Side-chain changes in a minibinder against a bacterial rhodanese domain-containing protein

A tyrosine on a short, glutamate-rich helix marks the site considered here, on a rhodanese domain-containing protein from bacteria. The binder is a helical miniprotein of 80 residues. All structures and binding outcomes are computational estimates, and none has been measured.

Target sequence: MEMDPAQALEFLQANPSATLLDVREVEENAYCALKGSLLIPLNSLSEALSYVDEKKAVVVYCHHGIRSLAAVRMLREKGFTKATSLRGGIDLWSTQIDASVPRY

Starting binder: MRRERRARRILRRIRRKKELTDAEVYDFLVEILEALEGGEISKRDAKRLFLEVIRRSENYASYSEYIREVMRQLLRMLYP

Here is the predicted structure of the unmutated complex.
Amino acid sequence: MEMDPAQALEFLQANPSATLLDVREVEENAYCALKGSLLIPLNSLSEALSYVDEKKAVVVYCHHGIRSLAAVRMLREKGFTKATSLRGGIDLWSTQIDASVPRY
Amino acid sequence: MRRERRARRILRRIRRKKELTDAEVYDFLVEILEALEGGEISKRDAKRLFLEVIRRSENYASYSEYIREVMRQLLRMLYP
């Protein structure tokens, strides 16, 4: 259900059409976000599933990887059986992959 | 209660305009941060106020460094 940052980077590079789903709040996304990500706050996700393409792989992230695990569980229950969570969220991504991403 | 009343007053001031200048964004975010630090508004209300300021920001993708620092401090308190 999870990929660490190195695994996620490799996956996204190999699958450029994959959806990168940010489930944080709007104000968090306004401060920093992974390039190309789609924002759907966790509490809105069940009502906004039509915006997530069923045909594409989905990598889900949040701040520290907790909310995104909940999102992956919901997505898999709704038929997104290959949805995965970014372990450690955008925070770990900043420290391991891309230091230009601000932390908070 | 008292915290809800304080937050509602700030919200009304934010909502007077559809779009805030950079200076107004900074001033509101500082006011929200100070009220939150002082216990004058709840975290729930601070989140609502913060969101309302962001929605009215014309330079959403290119905030100044001073604004970004206040945003960071708010985010650390609200989303640790």

That tyrosine is target Y31. The site comprises the target's helical stretch from V26 to Y31, along with its loop residues E25, H63 and Y104. The starting binder, which is the first lead, meets it with F50 and L51 from helix 3, with R68, M71, R72, L75 and R76 from helix 4, and with Y79 from the terminal loop. Each variant is made from the current lead. Below, residues belong to the binder unless marked as the target's.

(1) Y63->I with R76->W: predicted binding deteriorates versus the current lead. Loop position 63 only grazes target A30 with either side chain. On helix 4, R76 rests against target Y104, whereas tryptophan hardly meets that ring. The looser packing may contribute, but the two changes cannot be separated, and neither is kept.

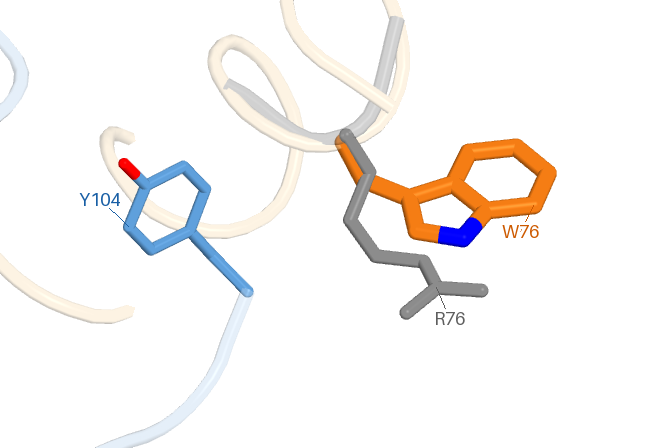
R76->W beside target Y104, with the old side chain in gray, the new one in orange and the target residue in blue. Here and below, any dashes link polar atoms that lie close in one sampled model; a bond that most other predictions lack is treated as absent in the text.

(2) With K47->H, modelled binding suffers. The helix 3 lysine makes only marginal contact with target E27, while histidine hydrogen-bonds to it and lies against target E25. These added contacts do not explain the decline. Possibly a full positive charge near the two glutamates is worth more. K47 stays.

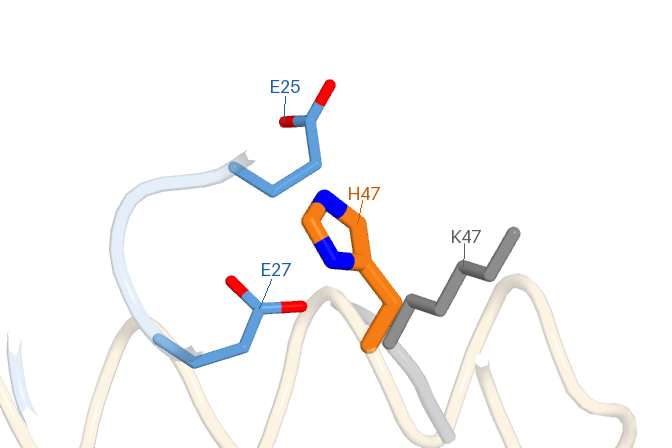
K47->H with target E25 and E27.

(3) If the binder carries M71->G and Y79->R, it is expected to bind far less strongly. In the current lead, M71 covers target A30 and Y31, while Y79 lies across target E25, E27 and E28, hydrogen-bonding to target E27 and, through its own backbone, to target H63. The variant cannot be placed reliably, and either loss could be responsible.

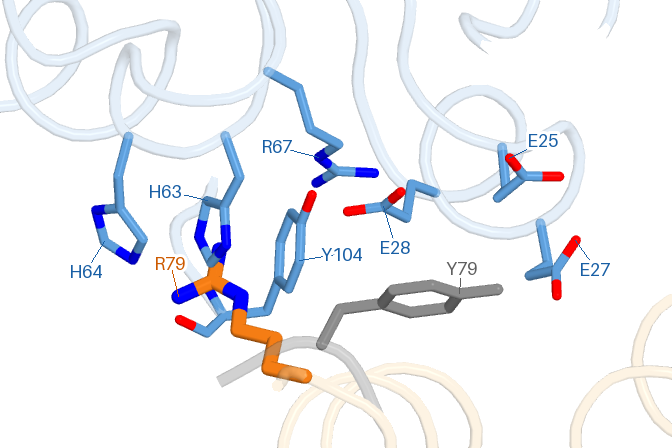
Y79->R, overlaid on the earlier design's pose, near target E25, E27, E28 and H63.

(4) R72->K: computed binding holds roughly steady. Both side chains reach from helix 4 to target Y31 and Y104, suggesting that either long, positively charged residue can lie along these rings. With no clear gain, the current lead retains R72.

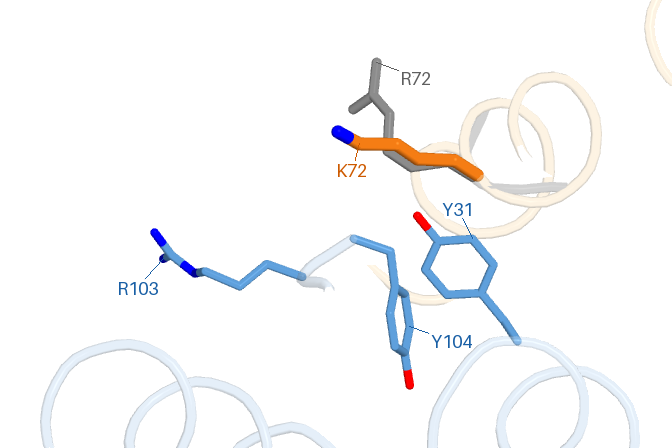
R72->K with target Y31, R103 and Y104.

(5) In the case of Y63->E, predicted binding suffers badly. The loop tyrosine only brushes target A30, whereas glutamate forms a salt bridge with target R87 in a shifted pose. M71 comes away from target A30, and Y79 no longer packs against target E27. The new charge pair appears to come at the expense of the original fit.

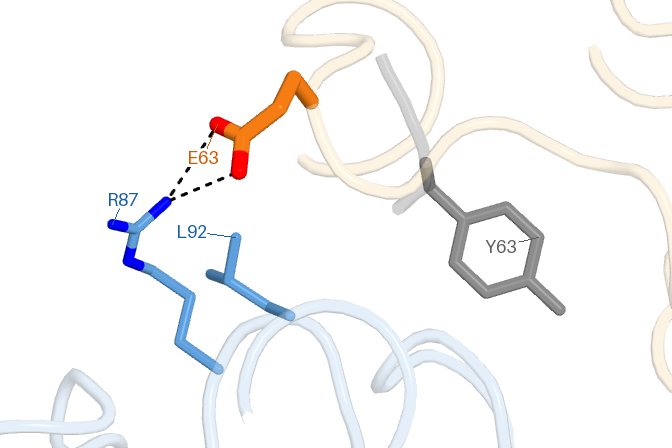
Y63->E near target R87 and L92, with the old binder overlaid on the variant's pose.

(6) If P80->L is introduced, the binder is predicted to bind less strongly. The last residue trades faint contact with target H63 and H64 for faint contact with target Y104. Y60 gains a hydrogen bond to target N29 and Y63 settles on target A30, but R68 loses its packing on target Y31 and Y79 its backbone hydrogen bond to target H63. Proline's rigidity may help position the neighbouring Y79.

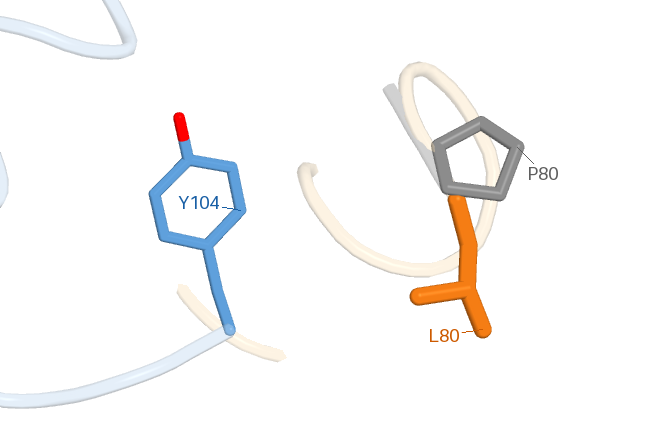
P80->L beside target Y104.

(7) I54->Y with L75->F: modelled binding deteriorates sharply. On helix 3, I54 skims target V26, E27 and A30, and tyrosine presses on that alanine. L75 fits among target E27, E28, Y31 and Y104, while phenylalanine misses target E28. Although K47 and Y79 gain contacts with the target's glutamates, R68 lets go of target Y31 and M71 of target A30. One or both larger rings may be displacing helix 4.

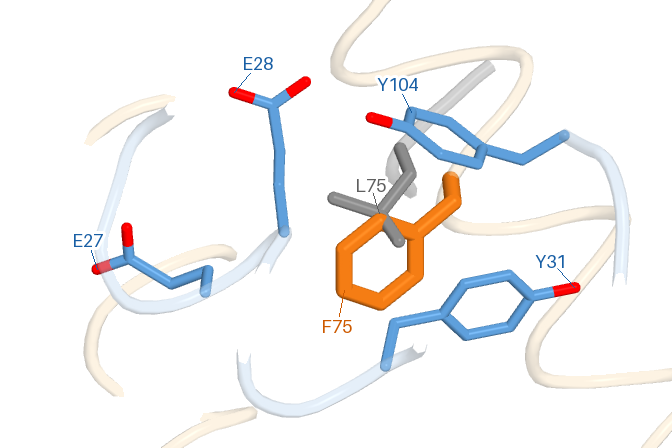
L75->F among target E27, E28, Y31 and Y104.

(8) With K47->R and M71->K together, predicted binding suffers severely, and no dependable complex emerges. The first change preserves the charge near target E27, while the second puts a charge where methionine covers target A30 and Y31. Burying lysine on that largely nonpolar patch is a plausible cost, though the pair does not isolate it.

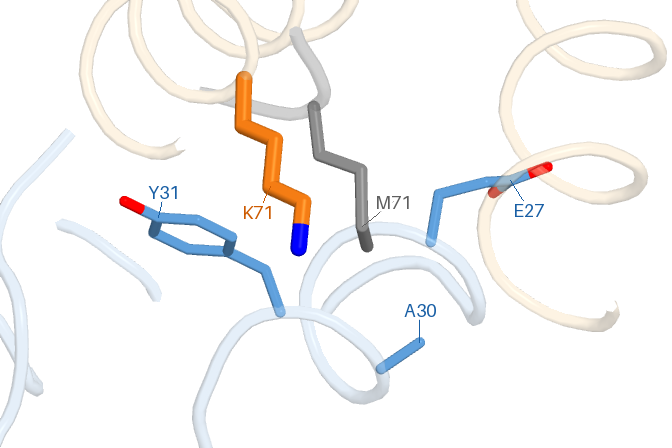
M71->K with target E27, A30 and Y31.

(9) If the binder is changed by L51->K, it is expected to bind more strongly. Leucine on helix 3 contacts only target V26. Lysine preserves that packing and adds salt bridges to target E25 and E27, probably because its hydrocarbon stem suits the valine while its charged tip reaches the acids. This variant becomes the current lead.

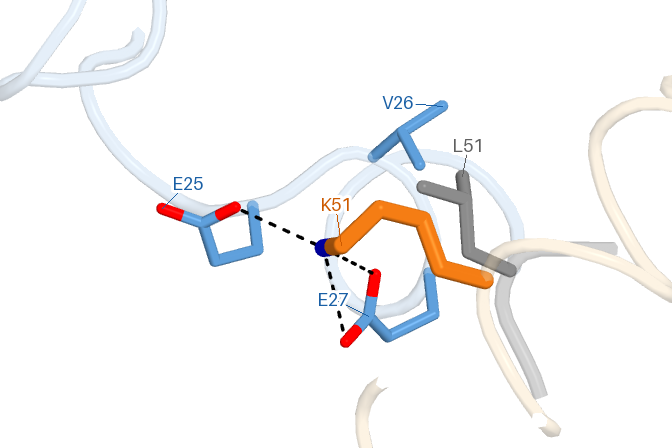
L51->K with target E25, V26 and E27.

(10) F50->I with K51->M: computed binding falls far below that of the current lead. F50 leans on target E27, which isoleucine scarcely reaches, and methionine keeps neither the salt bridges nor the packing of K51. The pose shifts, taking R68 out of its packing with target Y31 and M71 off target A30. Lost charge and lost aromatic surface may both matter.

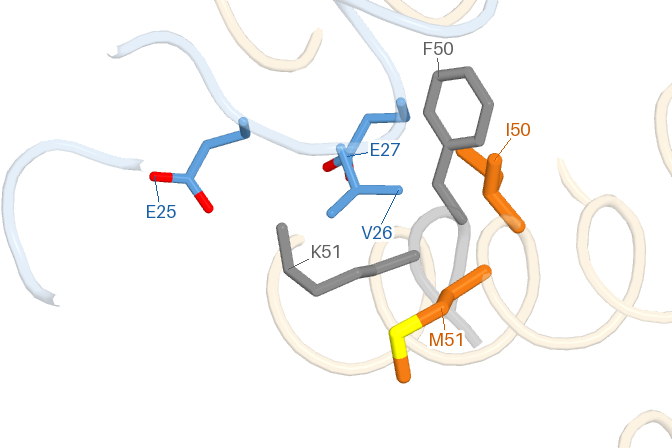
F50->I and K51->M with target E25, V26 and E27.

(11) As for L75->Q, predicted binding suffers greatly. Leucine sits centrally, against target E27, E28, Y31 and Y104, and the glutamine variant has no trustworthy placement. A polar amide is presumably a poor match for two aromatic rings and the carbon stems of the glutamates.

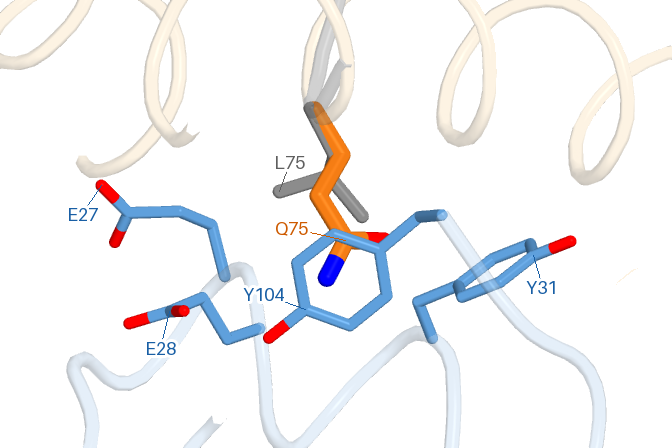
L75->Q, overlaid on the earlier design's pose, among target E27, E28, Y31 and Y104.

(12) Given Y79->F, the binder is predicted to bind much less strongly. The change removes only the hydroxyl, yet the binder adopts a different pose in which F79 has no lasting contact with the target. This suggests that the tyrosine's hydrogen bond to target E27 helps hold its ring against the acidic patch.

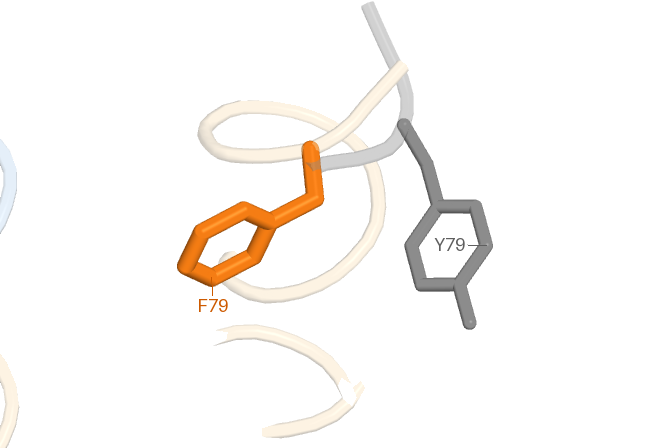
Y79->F, with the old binder overlaid on the variant's pose.

(13) Y79->N: modelled binding deteriorates steeply, and the binder's position becomes uncertain. Asparagine can form hydrogen bonds, but it is probably too short to reproduce the bond to target E27 or to span target E25, E27 and E28 as the ring does.

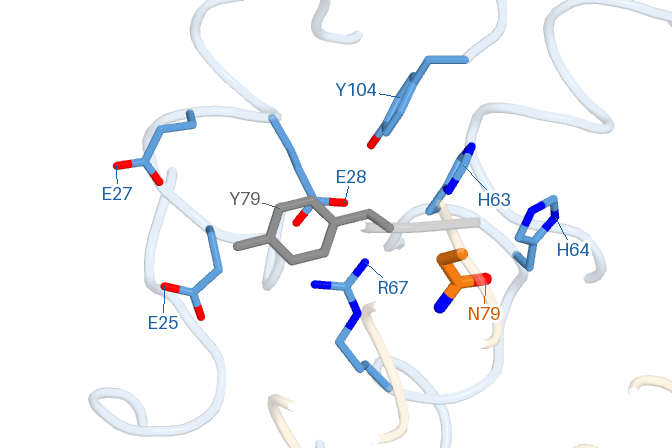
Y79->N near target E25, E27, E28 and H63.

(14) For M71->R combined with R76->F, predicted binding suffers heavily. R71 still lies on target Y31, but exchanges methionine's packing on target A30 for a hydrogen bond to that residue's backbone. F76 maintains contact with target Y104. Elsewhere, K51 loses its salt bridge to target E27, and R68 its hydrogen bond to the backbone of target Y31. These indirect losses may explain the result, which cannot be assigned to either change.

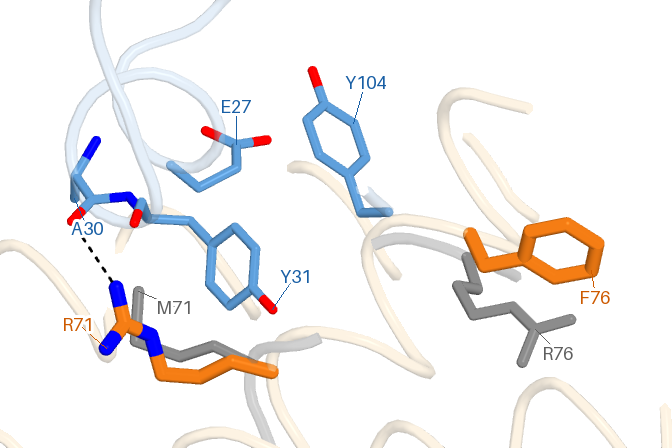
M71->R and R76->F with target E27, A30, Y31 and Y104.

(15) If the binder takes R68->Q and R72->K, it is expected to bind more strongly. Both helix 4 positions remain against target Y31, although Q68 lacks the hydrogen bond to its backbone and K72 lacks the packing on target Y104. Meanwhile, loop residues A61 and Y63 close onto target A30, perhaps because smaller side chains permit a closer seat. R72->K alone is about neutral in variant 4, which hints at Q68 or the combination, but that comparison predates K51. Both changes enter the current lead.

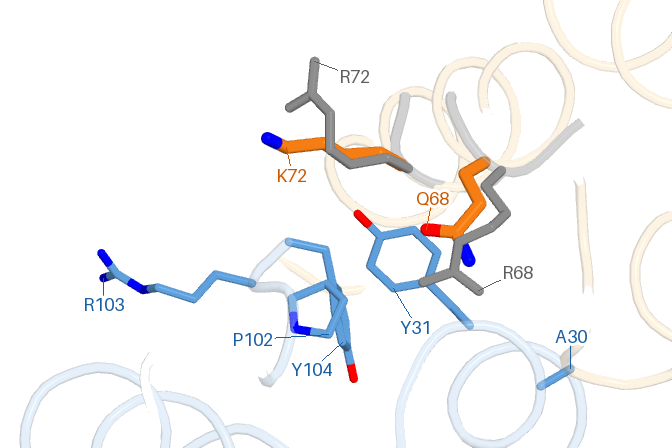
R68->Q and R72->K near target A30, Y31 and Y104.

(16) K51->E with Y79->R: computed binding deteriorates drastically, leaving no reliable pose. Glutamate puts a negative charge where K51 pairs with target E25 and E27, and arginine replaces the ring that rests on the same acids. Repulsion and lost packing are both plausible causes.

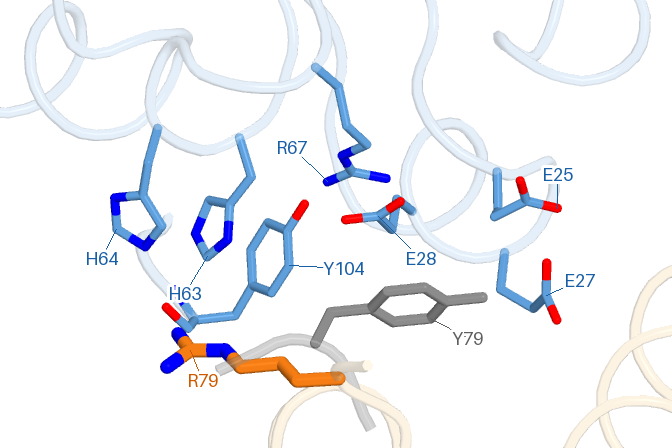
Y79->R near target E25, E27, E28 and H63.

(17) With I54->D, modelled binding suffers a large decline. In the current lead, I54 is seated against target E27 and A30, whereas aspartate merely grazes target V26 and A30. K51 loses its salt bridge to target E27, and both K51 and Y60 lose their packing on target V26. A short acid probably fills this space poorly and repels the nearby glutamates.

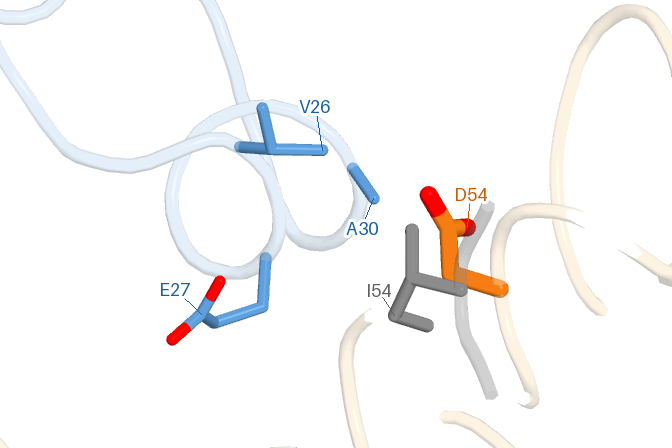
I54->D with target V26, E27 and A30.

(18) If L75->Y is made, the binder is predicted to bind far more weakly. No credible arrangement replaces leucine's fit among target E27, E28, Y31 and Y104. Taken with the glutamine and phenylalanine variants, this suggests a space suited to a nonpolar side chain of moderate size.

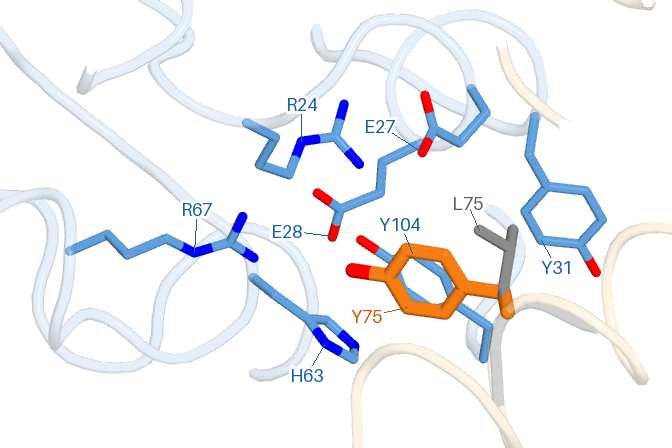
L75->Y, overlaid on the earlier design's pose, among target E27, E28, Y31 and Y104.

(19) Y79->I: predicted binding deteriorates greatly, and the binder cannot be positioned with confidence. Isoleucine offers neither a flat ring for target E25, E27 and E28 nor a hydroxyl for target E27. Together with the other changes at this position, it points to a need for both features.

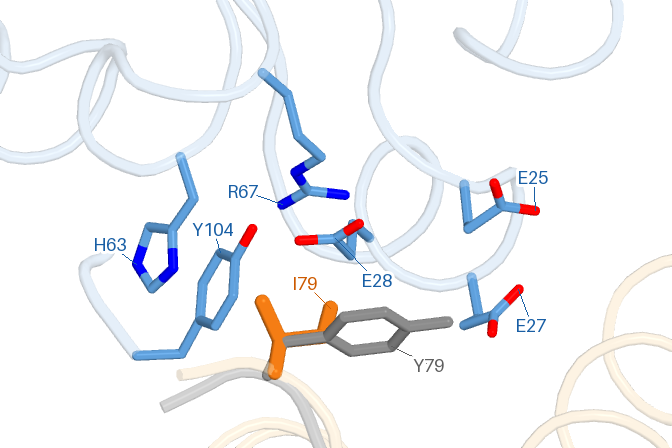
Y79->I, overlaid on the earlier design's pose, near target E25, E27, E28 and H63.

The best design overall is variant 15, which carries L51->K, R68->Q and R72->K. Its interface is modelled with confidence, and it is predicted to bind far better than the starting binder.

Final binder: MRRERRARRILRRIRRKKELTDAEVYDFLVEILEALEGGEISKRDAKRLFKEVIRRSENYASYSEYIQEVMKQLLRMLYP

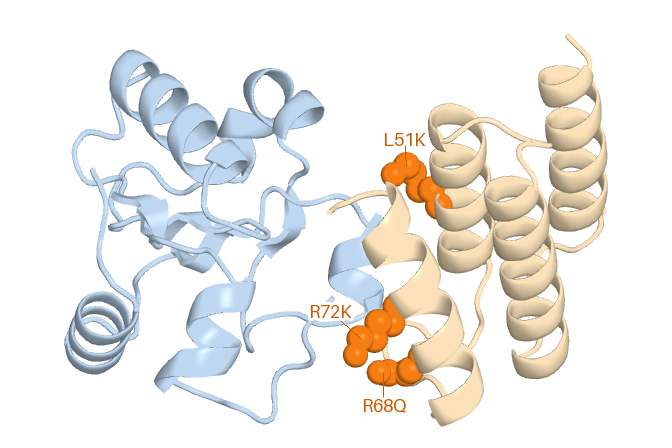
The whole final complex, with the target in pale blue, the binder in pale orange and the side chains that differ from the start as orange spheres.

The predictions favor a binder that answers both the acidic and the nonpolar parts of this site. At target E25, E27 and E28, they favor a tyrosine at binder position 79, supplying a ring and a hydroxyl, and a lysine at 51, which bridges the first two acids while lying on target V26. Leucine at 75 fits between the glutamates and target Y31 and Y104, and isoleucine at 54 covers target E27 and A30. F50 and M71 add nonpolar packing, although the evidence for them comes only from paired changes. Around this core, Q68 and K72 rest on target Y31, R76 on target Y104, and Y60, A61 and Y63 on target A30. Y60 also hydrogen-bonds to target N29 and to the backbone of target V26 and A30.

The predictions disfavor acids at binder positions 54 and 63, polar or aromatic replacements for L75, histidine at 47, leucine at 80 and every tested substitute for Y79. Less certainly, they also disfavor glycine or a positive charge at 71 and an acid at 51. A new hydrogen bond or salt bridge appears worthwhile only when the packing along the target helix survives.